Side-chain swaps in a nanobody directed at a ubiquitin-like domain

A tyrosine set among the glutamates of a helix was the most distinctive residue of this site on a eukaryotic ubiquitin-like domain-containing protein. It offered an aromatic face in otherwise acidic surroundings, with loops nearby bearing aspartates and further tyrosines. The binder was a nanobody, and both chains are numbered sequentially here, without antibody numbering conventions. All structures and binding outcomes came from a predictive model, and none was measured.

Target sequence: MFPIFVKTLTGETLTIDVCADYDVEYIKEVIEEKLGIFVEQQRLIWAGREIFYGTICSQNIAKESTLHVIFRFRGGD

Starting nanobody: QVQLVESGGGLVQPGRSLRLSCAASGYTVGHFPKAWYRQAPGKQRELVASIRILGKTYYADSVKGRFTISRDNGKNTVYLQMNSLKPEDTAVYYCNVRNRDYWGQGTQVTVSS

Co-folded model of the target and the binder:
Amino acid sequence: MFPIFVKTLTGETLTIDVCADYDVEYIKEVIEEKLGIFVEQQRLIWAGREIFYGTICSQNIAKESTLHVIFRFRGGD
Amino acid sequence: QVQLVESGGGLVQPGRSLRLSCAASGYTVGHFPKAWYRQAPGKQRELVASIRILGKTYYADSVKGRFTISRDNGKNTVYLQMNSLKPEDTAVYYCNVRNRDYWGQGTQVTVSS
């Protein structure tokens, strides 16, 4: 496992330990546990674009990479 | 490519139990969110149960308390334990990886007196 960082728009930074072969949705599940914001309300941004699926490795997310998360509080977007 | 093979369906009397299995190849089931869906004749496919990577589970109201989703990462398999089966549970059951493009053939469950 290795650490990555996720920043919110309000300036909060989370450190999340991941494995290379985890689905990127794992990141959203950890964010829900720490902040109480549902997975469905999260938009995860990596390398200037929203990511939806694939593994940590397949998205080229390396040790100590910084991602951003945006929270949306309406359904279905 | 990922393949999903459902098994364990059959014809049973009301009140009996079945255990469905979903064997996966191409990735480790514990590293992806998994779900069971079902589709009865003339109806749309509906979500039955799901399990998150961190292990949190969710159930449709119609099966809550009767069905249990679980997984065995050593066998790369997801299960659906179905207790107290009713005729309205009759359907083809499908498992799914979070990616919506990967559907197996399903396994038929028929509950009939």
């Amino acid at each position: 496992m290795f650490p990555i960082f996720v920043k919110t728009l309000t300036g909060e930074t989370l450190t999340i330990d991941v494995c290379a072969d985890y689905d990127v949705e794992y990141i959203k599940e950890v964010i829900e546990e720490k902040l109480g914001i549902f997975v469905e309300q999260q938009r995860l941004i990596w390398a200037g674009r929203e990511i939806f699926y694939g593994t940590i490795c397949s998205q080229n997310i390396a040790k100590e990479s910084t991602l951003h998360v945006i929270f949306r509080f309406r359904g279905g977007d | 490519q990922v393949q999903l093979v459902e098994s364990g369906g059959g014809l049973v009397q009301p009140g009996r139990s079945l255990r469905l299995s979903c064997a996966a190849s191409g990735y480790t089931v514990g590293h992806f969110p998994k779900a069971w869906y079902r589709q009865a004749p003339g109806k749309q496919r509906e979500l039955v149960a799901s399990i998150r990577i961190l292990g949190k589970t969710y159930y449709a109201d119609s099966v809550k308390g009767r069905f249990t989703i679980s997984r065995d990462n050593g066998k790369n398999t997801v299960y659906l334990q179905m207790n107290s089966l009713k005729p309205e549970d009759t359907a083809v059951y499908y498992c799914n990886v979070r990616n919506r493009d990967y559907w197996g053939q399903g396994t038929q469950v028929t509950v009939s007196s």

That tyrosine was the target's Y26. In the starting complex, the nanobody's CDR2 loop lay against it and the neighboring E29, V30, E32 and E33. CDR1 met the target's loop from D21 to D23, where the binder's H31 formed a backbone-to-backbone hydrogen bond with D23. From CDR3, R98 made a salt bridge to the target's E25. Each mutant was built on the running best, initially this starting design, and compared with it.

The first mutant changed P to H at position 33, R to N at position 52 and L to V at position 54. The proline had rested on the target's D23, the arginine had touched E29 and V39 and paired with E32, and the leucine had covered Y26, E29, V30 and E33. The calculation strongly disfavored the combination. It gave no reliable placement, so no swap could be singled out.

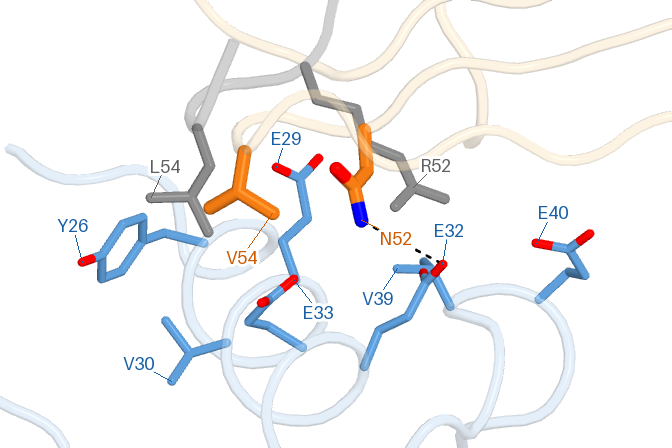
L to V at position 54 and R to N at position 52 near the target's Y26, E29 and E32, with old side chains gray, new ones orange and target residues blue. Only one of the repeated predictions is pictured each time, with dashes for its possible hydrogen bonds; some don't hold up in repeat predictions, and the text doesn't count them.

Next came F to H at position 32, R to L at position 52 and R to Y at position 100. F32 had lain against the target's D23 and T55 and R52 had bridged to E32, while R100 had no lasting contact. This mutant came out behind in the prediction. The histidine hydrogen-bonded to D23 but left T55, the leucine kept only E29, and the tyrosine reached the target's Y53. With gains and losses mixed, the cause remained open.

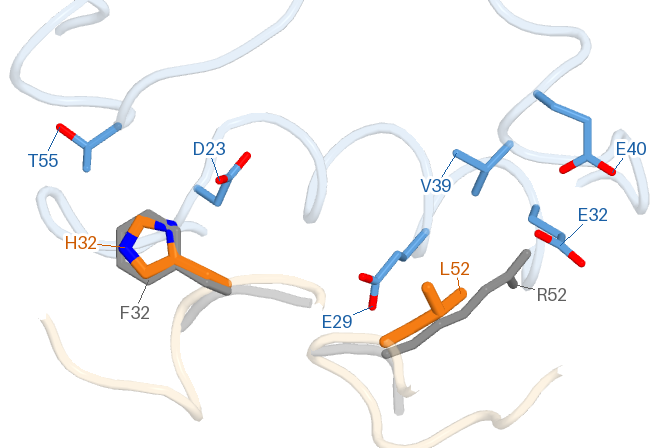
R to L at position 52 and F to H at position 32, with the target's D23, E29, E32 and T55.

A single swap, L to S at position 54, replaced the side chain spanning the target's Y26, E29, V30 and E33. By the model, the mutant was less likely to bind, and its position was uncertain. A small polar serine probably could not cover the nonpolar surface of Y26 and V30.

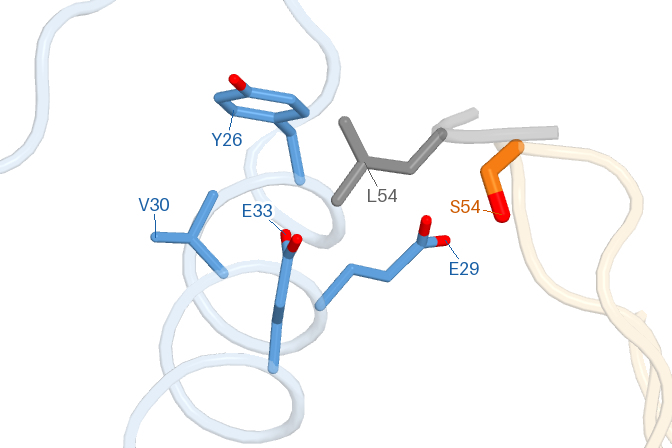
L to S at position 54, beside the target's Y26, E29, V30 and E33.

F to W at position 32 enlarged the ring that sat on the target's D23 and T55. The swap was disfavored by the calculation. Tryptophan kept both neighbors and added a hydrogen bond to the backbone of D21, so the contacts did not explain the result.

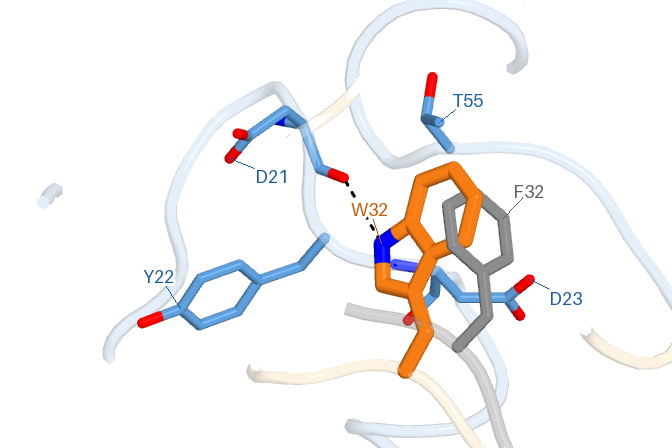
F to W at position 32, with the target's D21, Y22, D23 and T55.

Another mutant combined P to L at position 33, I to S at position 53 and Y to S at position 58. P33 had touched the target's D23, and Y58 nothing consistently. I53 had leaned on Y26 and E29, with a backbone hydrogen bond to E29. The prediction put the mutant far behind, without a dependable pose. Lost nonpolar contact at position 53 was one plausible cause.

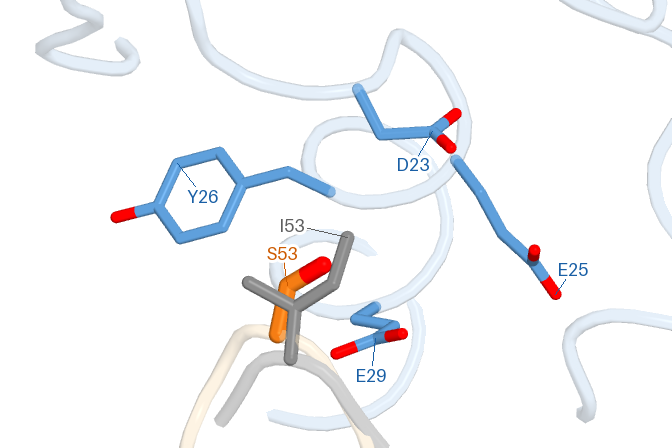
I to S at position 53, near the target's D23, E25, Y26 and E29.

P to T at position 33 was then tried with L to F at position 54 and N to R at position 99. The old residues had respectively met the target's D23, covered the helix around Y26, and grazed Y53. The model judged binding less likely and could not settle on an arrangement. A rigid ring may have fitted the helix poorly, although it was not tested alone.

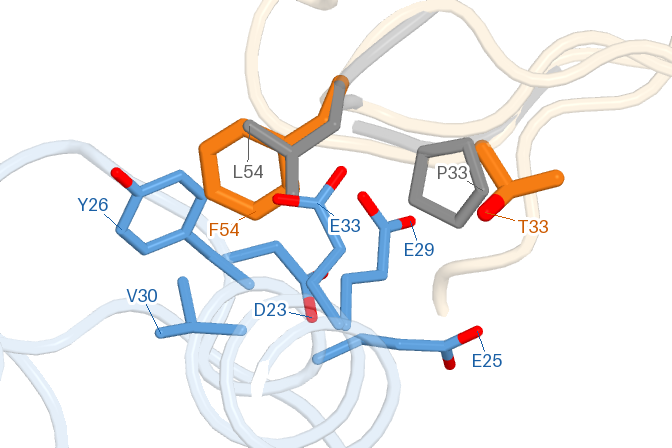
L to F at position 54 and P to T at position 33, laid onto the earlier design's pose near the target's D23, Y26 and E29.

The swaps P to K at position 33, L to N at position 54 and K to R at position 56 altered the contacts with the target's D23, the patch around Y26 and the salt bridge to E32. The mutant fell behind in the prediction and had no trustworthy pose. Added positive charge was evidently not enough on this acidic surface, perhaps because position 54 had again become polar.

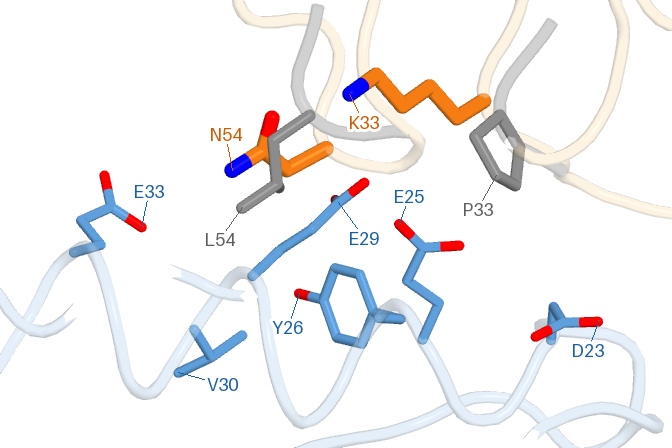
L to N at position 54 and P to K at position 33, with the target's D23, Y26, E29 and V30.

I to Y at position 53 put an aromatic ring where isoleucine had met the target's Y26 and E29. The calculation disfavored it heavily and yielded no credible complex. Since this swap stood alone, it suggested that the space against the helix suited the compact, branched shape of isoleucine.

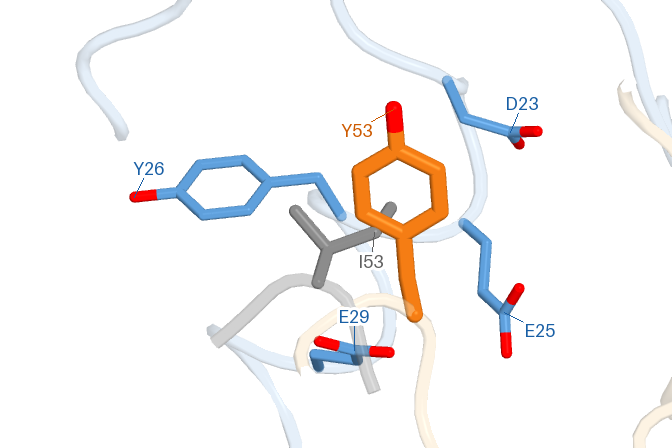
I to Y at position 53, beside the target's D23, E25, Y26 and E29.

K to Y at position 56 replaced the lysine that paired with the target's E32. Binding became much less likely, by the model, and the nanobody could not be placed reliably. Tyrosine carries no positive charge, so the loss of the salt bridge was the simplest explanation, though the ring's bulk may also have mattered.

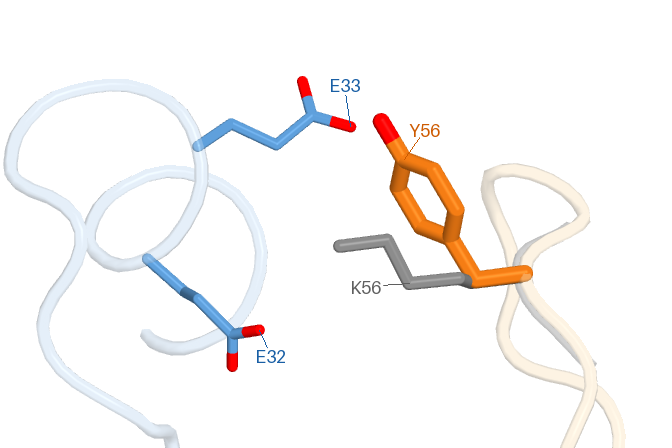
K to Y at position 56, laid onto the earlier design's pose beside the target's E32 and E33.

The following mutant carried F to Y at position 32, P to M at position 33 and N to D at position 99. The first two residues had contacted the target's D23, F32 also reaching T55, and N99 had brushed Y53. It came out behind in the prediction, with its placement unresolved. Crowding near D23 and repulsion of the new aspartate by the acidic site were both possible.

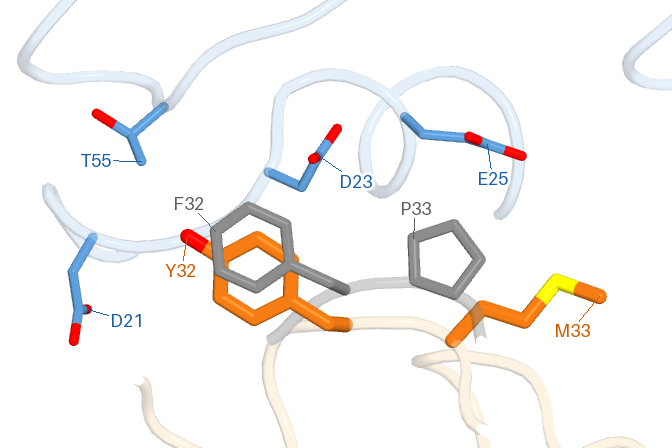
F to Y at position 32 and P to M at position 33, with the target's D21, D23, E25 and T55.

L to V at position 54 returned, now with Y to K at position 58 and R to L at position 98. L54 had covered the target's Y26 and V30, Y58 had no regular partner, and R98 had paired with E25. The calculation disfavored this set and left the pose in doubt. Valine may have been too short to span the helix patch, but its effect was not isolated.

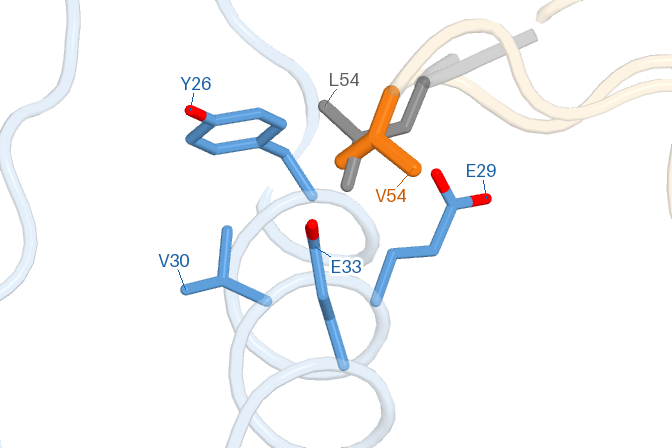
L to V at position 54, near the target's Y26, E29, V30 and E33.

H to N at position 31, I to L at position 53 and N to T at position 99 were made together. H31 had hydrogen-bonded to the target's D21 and rested on Y22, I53 had met Y26 and E29, and N99 had only skimmed Y53. The mutant trailed far behind in the prediction, with no convincing pose. Though chemically modest, the swaps may have disturbed the loop and helix contacts at once.

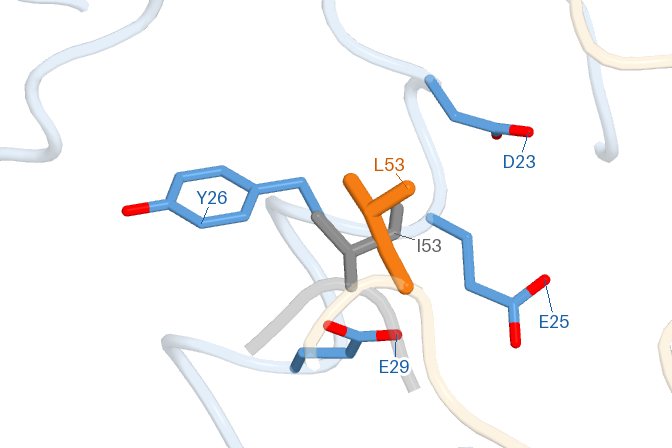
I to L at position 53, with the target's D23, E25, Y26 and E29.

R to Y at position 100 was then tested alone, replacing an arginine with no steady hold on the target. The calculation favored it, and it became the running best. The tyrosine lay against the target's Y53 and hydrogen-bonded to D23 and the backbone of G54, while the binder's P33 gained contact with E25. A ring tipped with a hydroxyl apparently suited both the aromatic and polar groups there. The earlier setback involving this swap therefore pointed to its companions at positions 32 and 52.

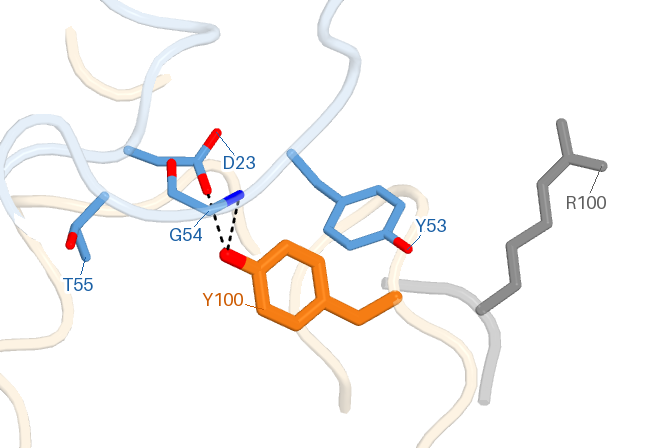
R to Y at position 100, with the target's D23, Y53, G54 and T55.

Onto this design went K to N at position 34, Y to N at position 58 and R to L at position 98. Only R98 had a steady partner, by now a salt bridge to the target's E40. The mutant came out ahead in the prediction, and all three swaps were carried forward. None of the new residues held a lasting contact, although the binder's Y100 now also rested against D23. Any benefit was probably indirect and could not be assigned to one swap.

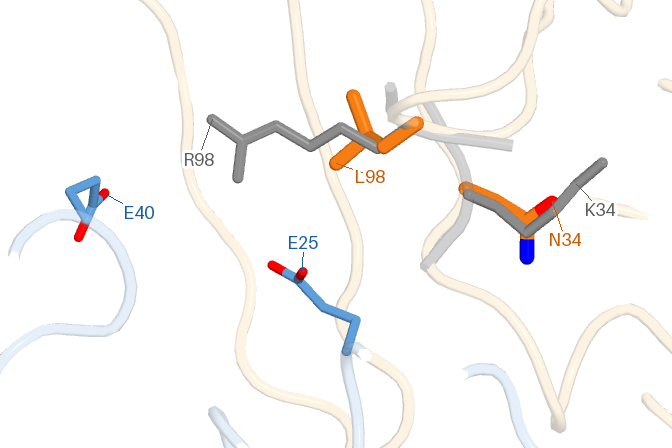
R to L at position 98 and K to N at position 34, with the target's E25 and E40.

F to L at position 32 removed the aromatic ring lying on the target's D23 and T55. By the model, this made binding less likely. Leucine kept D23 but not T55, and the binder's I53 exchanged its packing against E29 for D23, while N99 met the target's Y53. Taken with the tryptophan result, this suggested that phenylalanine's particular size and shape helped seat the loops.

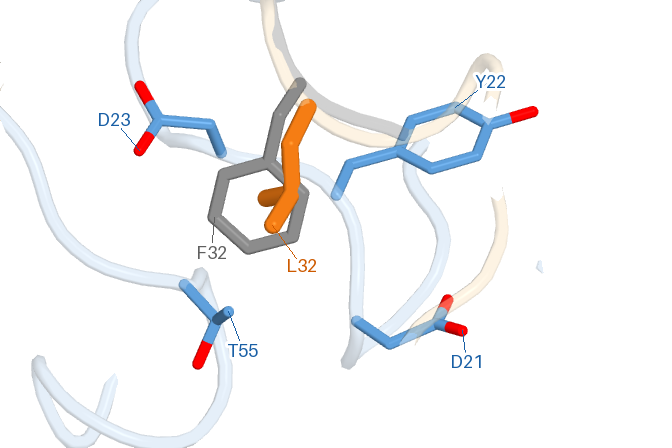
F to L at position 32, near the target's D21, Y22, D23 and T55.

A further mutant joined P to A at position 33, R to G at position 52 and L to I at position 54. P33 had touched the target's D23 and E25, R52 had met E29 and paired with E32, and L54 had covered Y26, E29 and V30. The trio was favored by the calculation and became the running best. Alanine and glycine hardly reached the target, whereas isoleucine kept the leucine's contacts, including the backbone hydrogen bond to E29, and extended to E33. Smaller neighbors may have let CDR2 settle against the helix, though no swap could be credited alone.

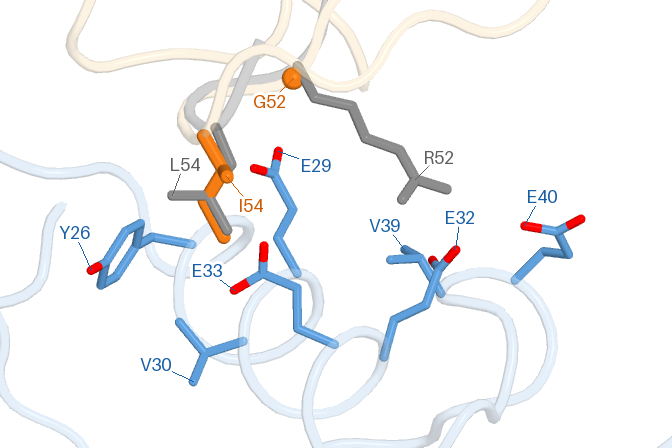
L to I at position 54 and R to G at position 52, with the target's Y26, E29, V30, E32 and E33.

Y to R at position 100 restored the original residue in place of the tyrosine that engaged the target's D23, Y53 and G54. The prediction placed it far behind. Arginine formed a salt bridge to D23 and still touched Y53, but the hydrogen bond to G54 disappeared, as did one between the binder's N99 and the target's E25. Charge pairing seemed a poor substitute for the tyrosine's fit.

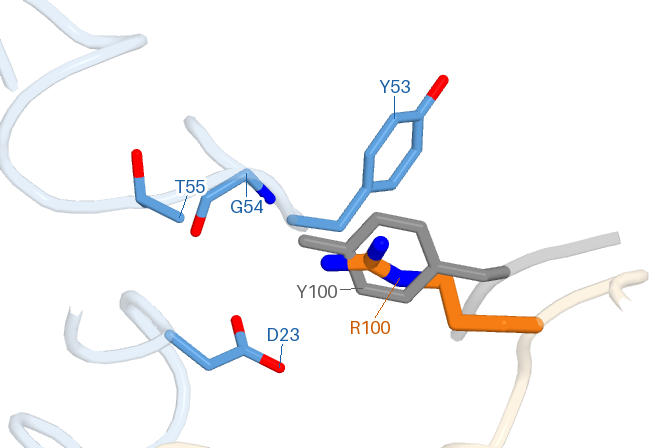
Y to R at position 100, beside the target's D23, Y53, G54 and T55.

I to K at position 53, I to L at position 54 and Y to K at position 100 were also combined. The isoleucines had together covered the target from D23 to E33, and Y100 had linked D23, Y53 and G54. The model rated the mutant much less likely to bind and found no firm pose. Flexible lysines probably could not reproduce the packing they replaced.

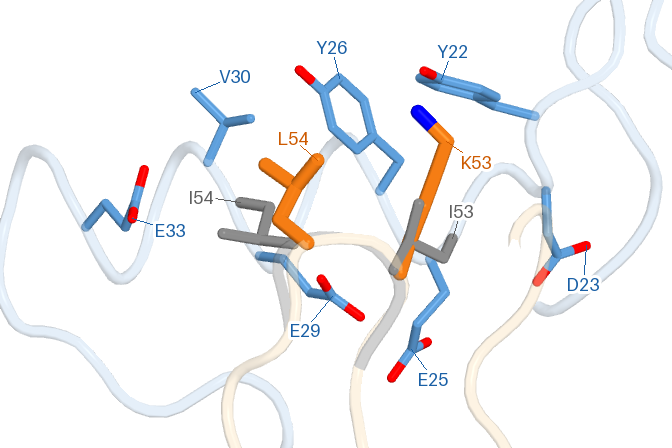
I to K at position 53 and I to L at position 54, laid onto the earlier design's pose near the target's E25, Y26, E29 and V30.

F to Y at position 32, I to W at position 53 and N to Y at position 99 introduced larger side chains. F32 had rested on the target's D23, I53 on D23, E25, Y26 and E29, and N99 had hydrogen-bonded to E25. This set was strongly disfavored by the calculation, and no reliable complex emerged. Crowding at position 53 would agree with the earlier tyrosine swap, although the other changes could have contributed.

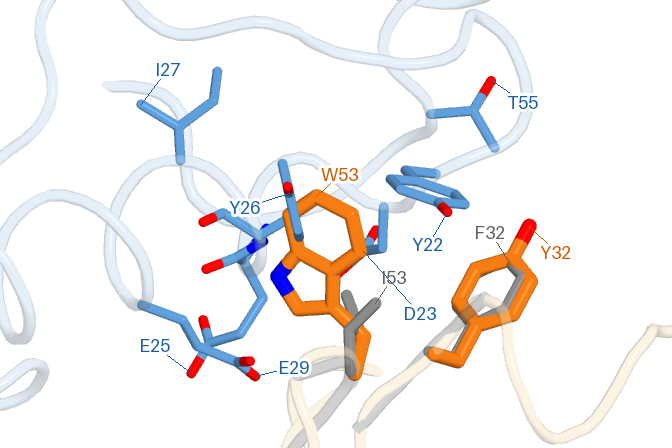
I to W at position 53 and F to Y at position 32, laid onto the earlier design's pose near the target's D23, Y26 and E29.

The best design overall thus carried A33, N34, G52, I54, N58, L98 and Y100. It came out far ahead of the starting nanobody in the prediction, with a confidently modelled interface.

Final nanobody: QVQLVESGGGLVQPGRSLRLSCAASGYTVGHFANAWYRQAPGKQRELVASIGIIGKTNYADSVKGRFTISRDNGKNTVYLQMNSLKPEDTAVYYCNVLNYDYWGQGTQVTVSS

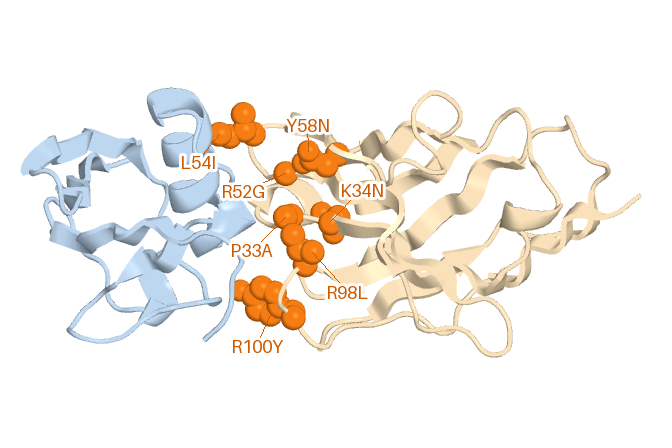
The whole final complex, with the target pale blue, the binder pale orange and the side chains that differ from the start as orange spheres.

For all the target's acidity, the predictions favored shape and nonpolar contact over added positive charge. Branched aliphatic residues at binder positions 53 and 54, both isoleucine in the best design, covered the target's Y26, E29 and V30 and made backbone hydrogen bonds to E29. Tyrosine at position 100 tied together the target's D23, Y53 and G54, and phenylalanine was preferred at position 32, against D23. The binder's H31 and N99 supplied hydrogen bonds to the target's D23 backbone and to E25, though neither was varied alone. Lysine at position 56, paired with the target's E32, appeared to be the charge worth keeping, whereas the arginines at positions 52 and 98 were dispensable in the combinations retained.

The predictions argued against polar or aromatic residues at positions 53 and 54, tyrosine at position 56, arginine at position 100, and tryptophan or leucine at position 32. More tentatively, since it was only changed alongside other swaps, position 33 was best kept small.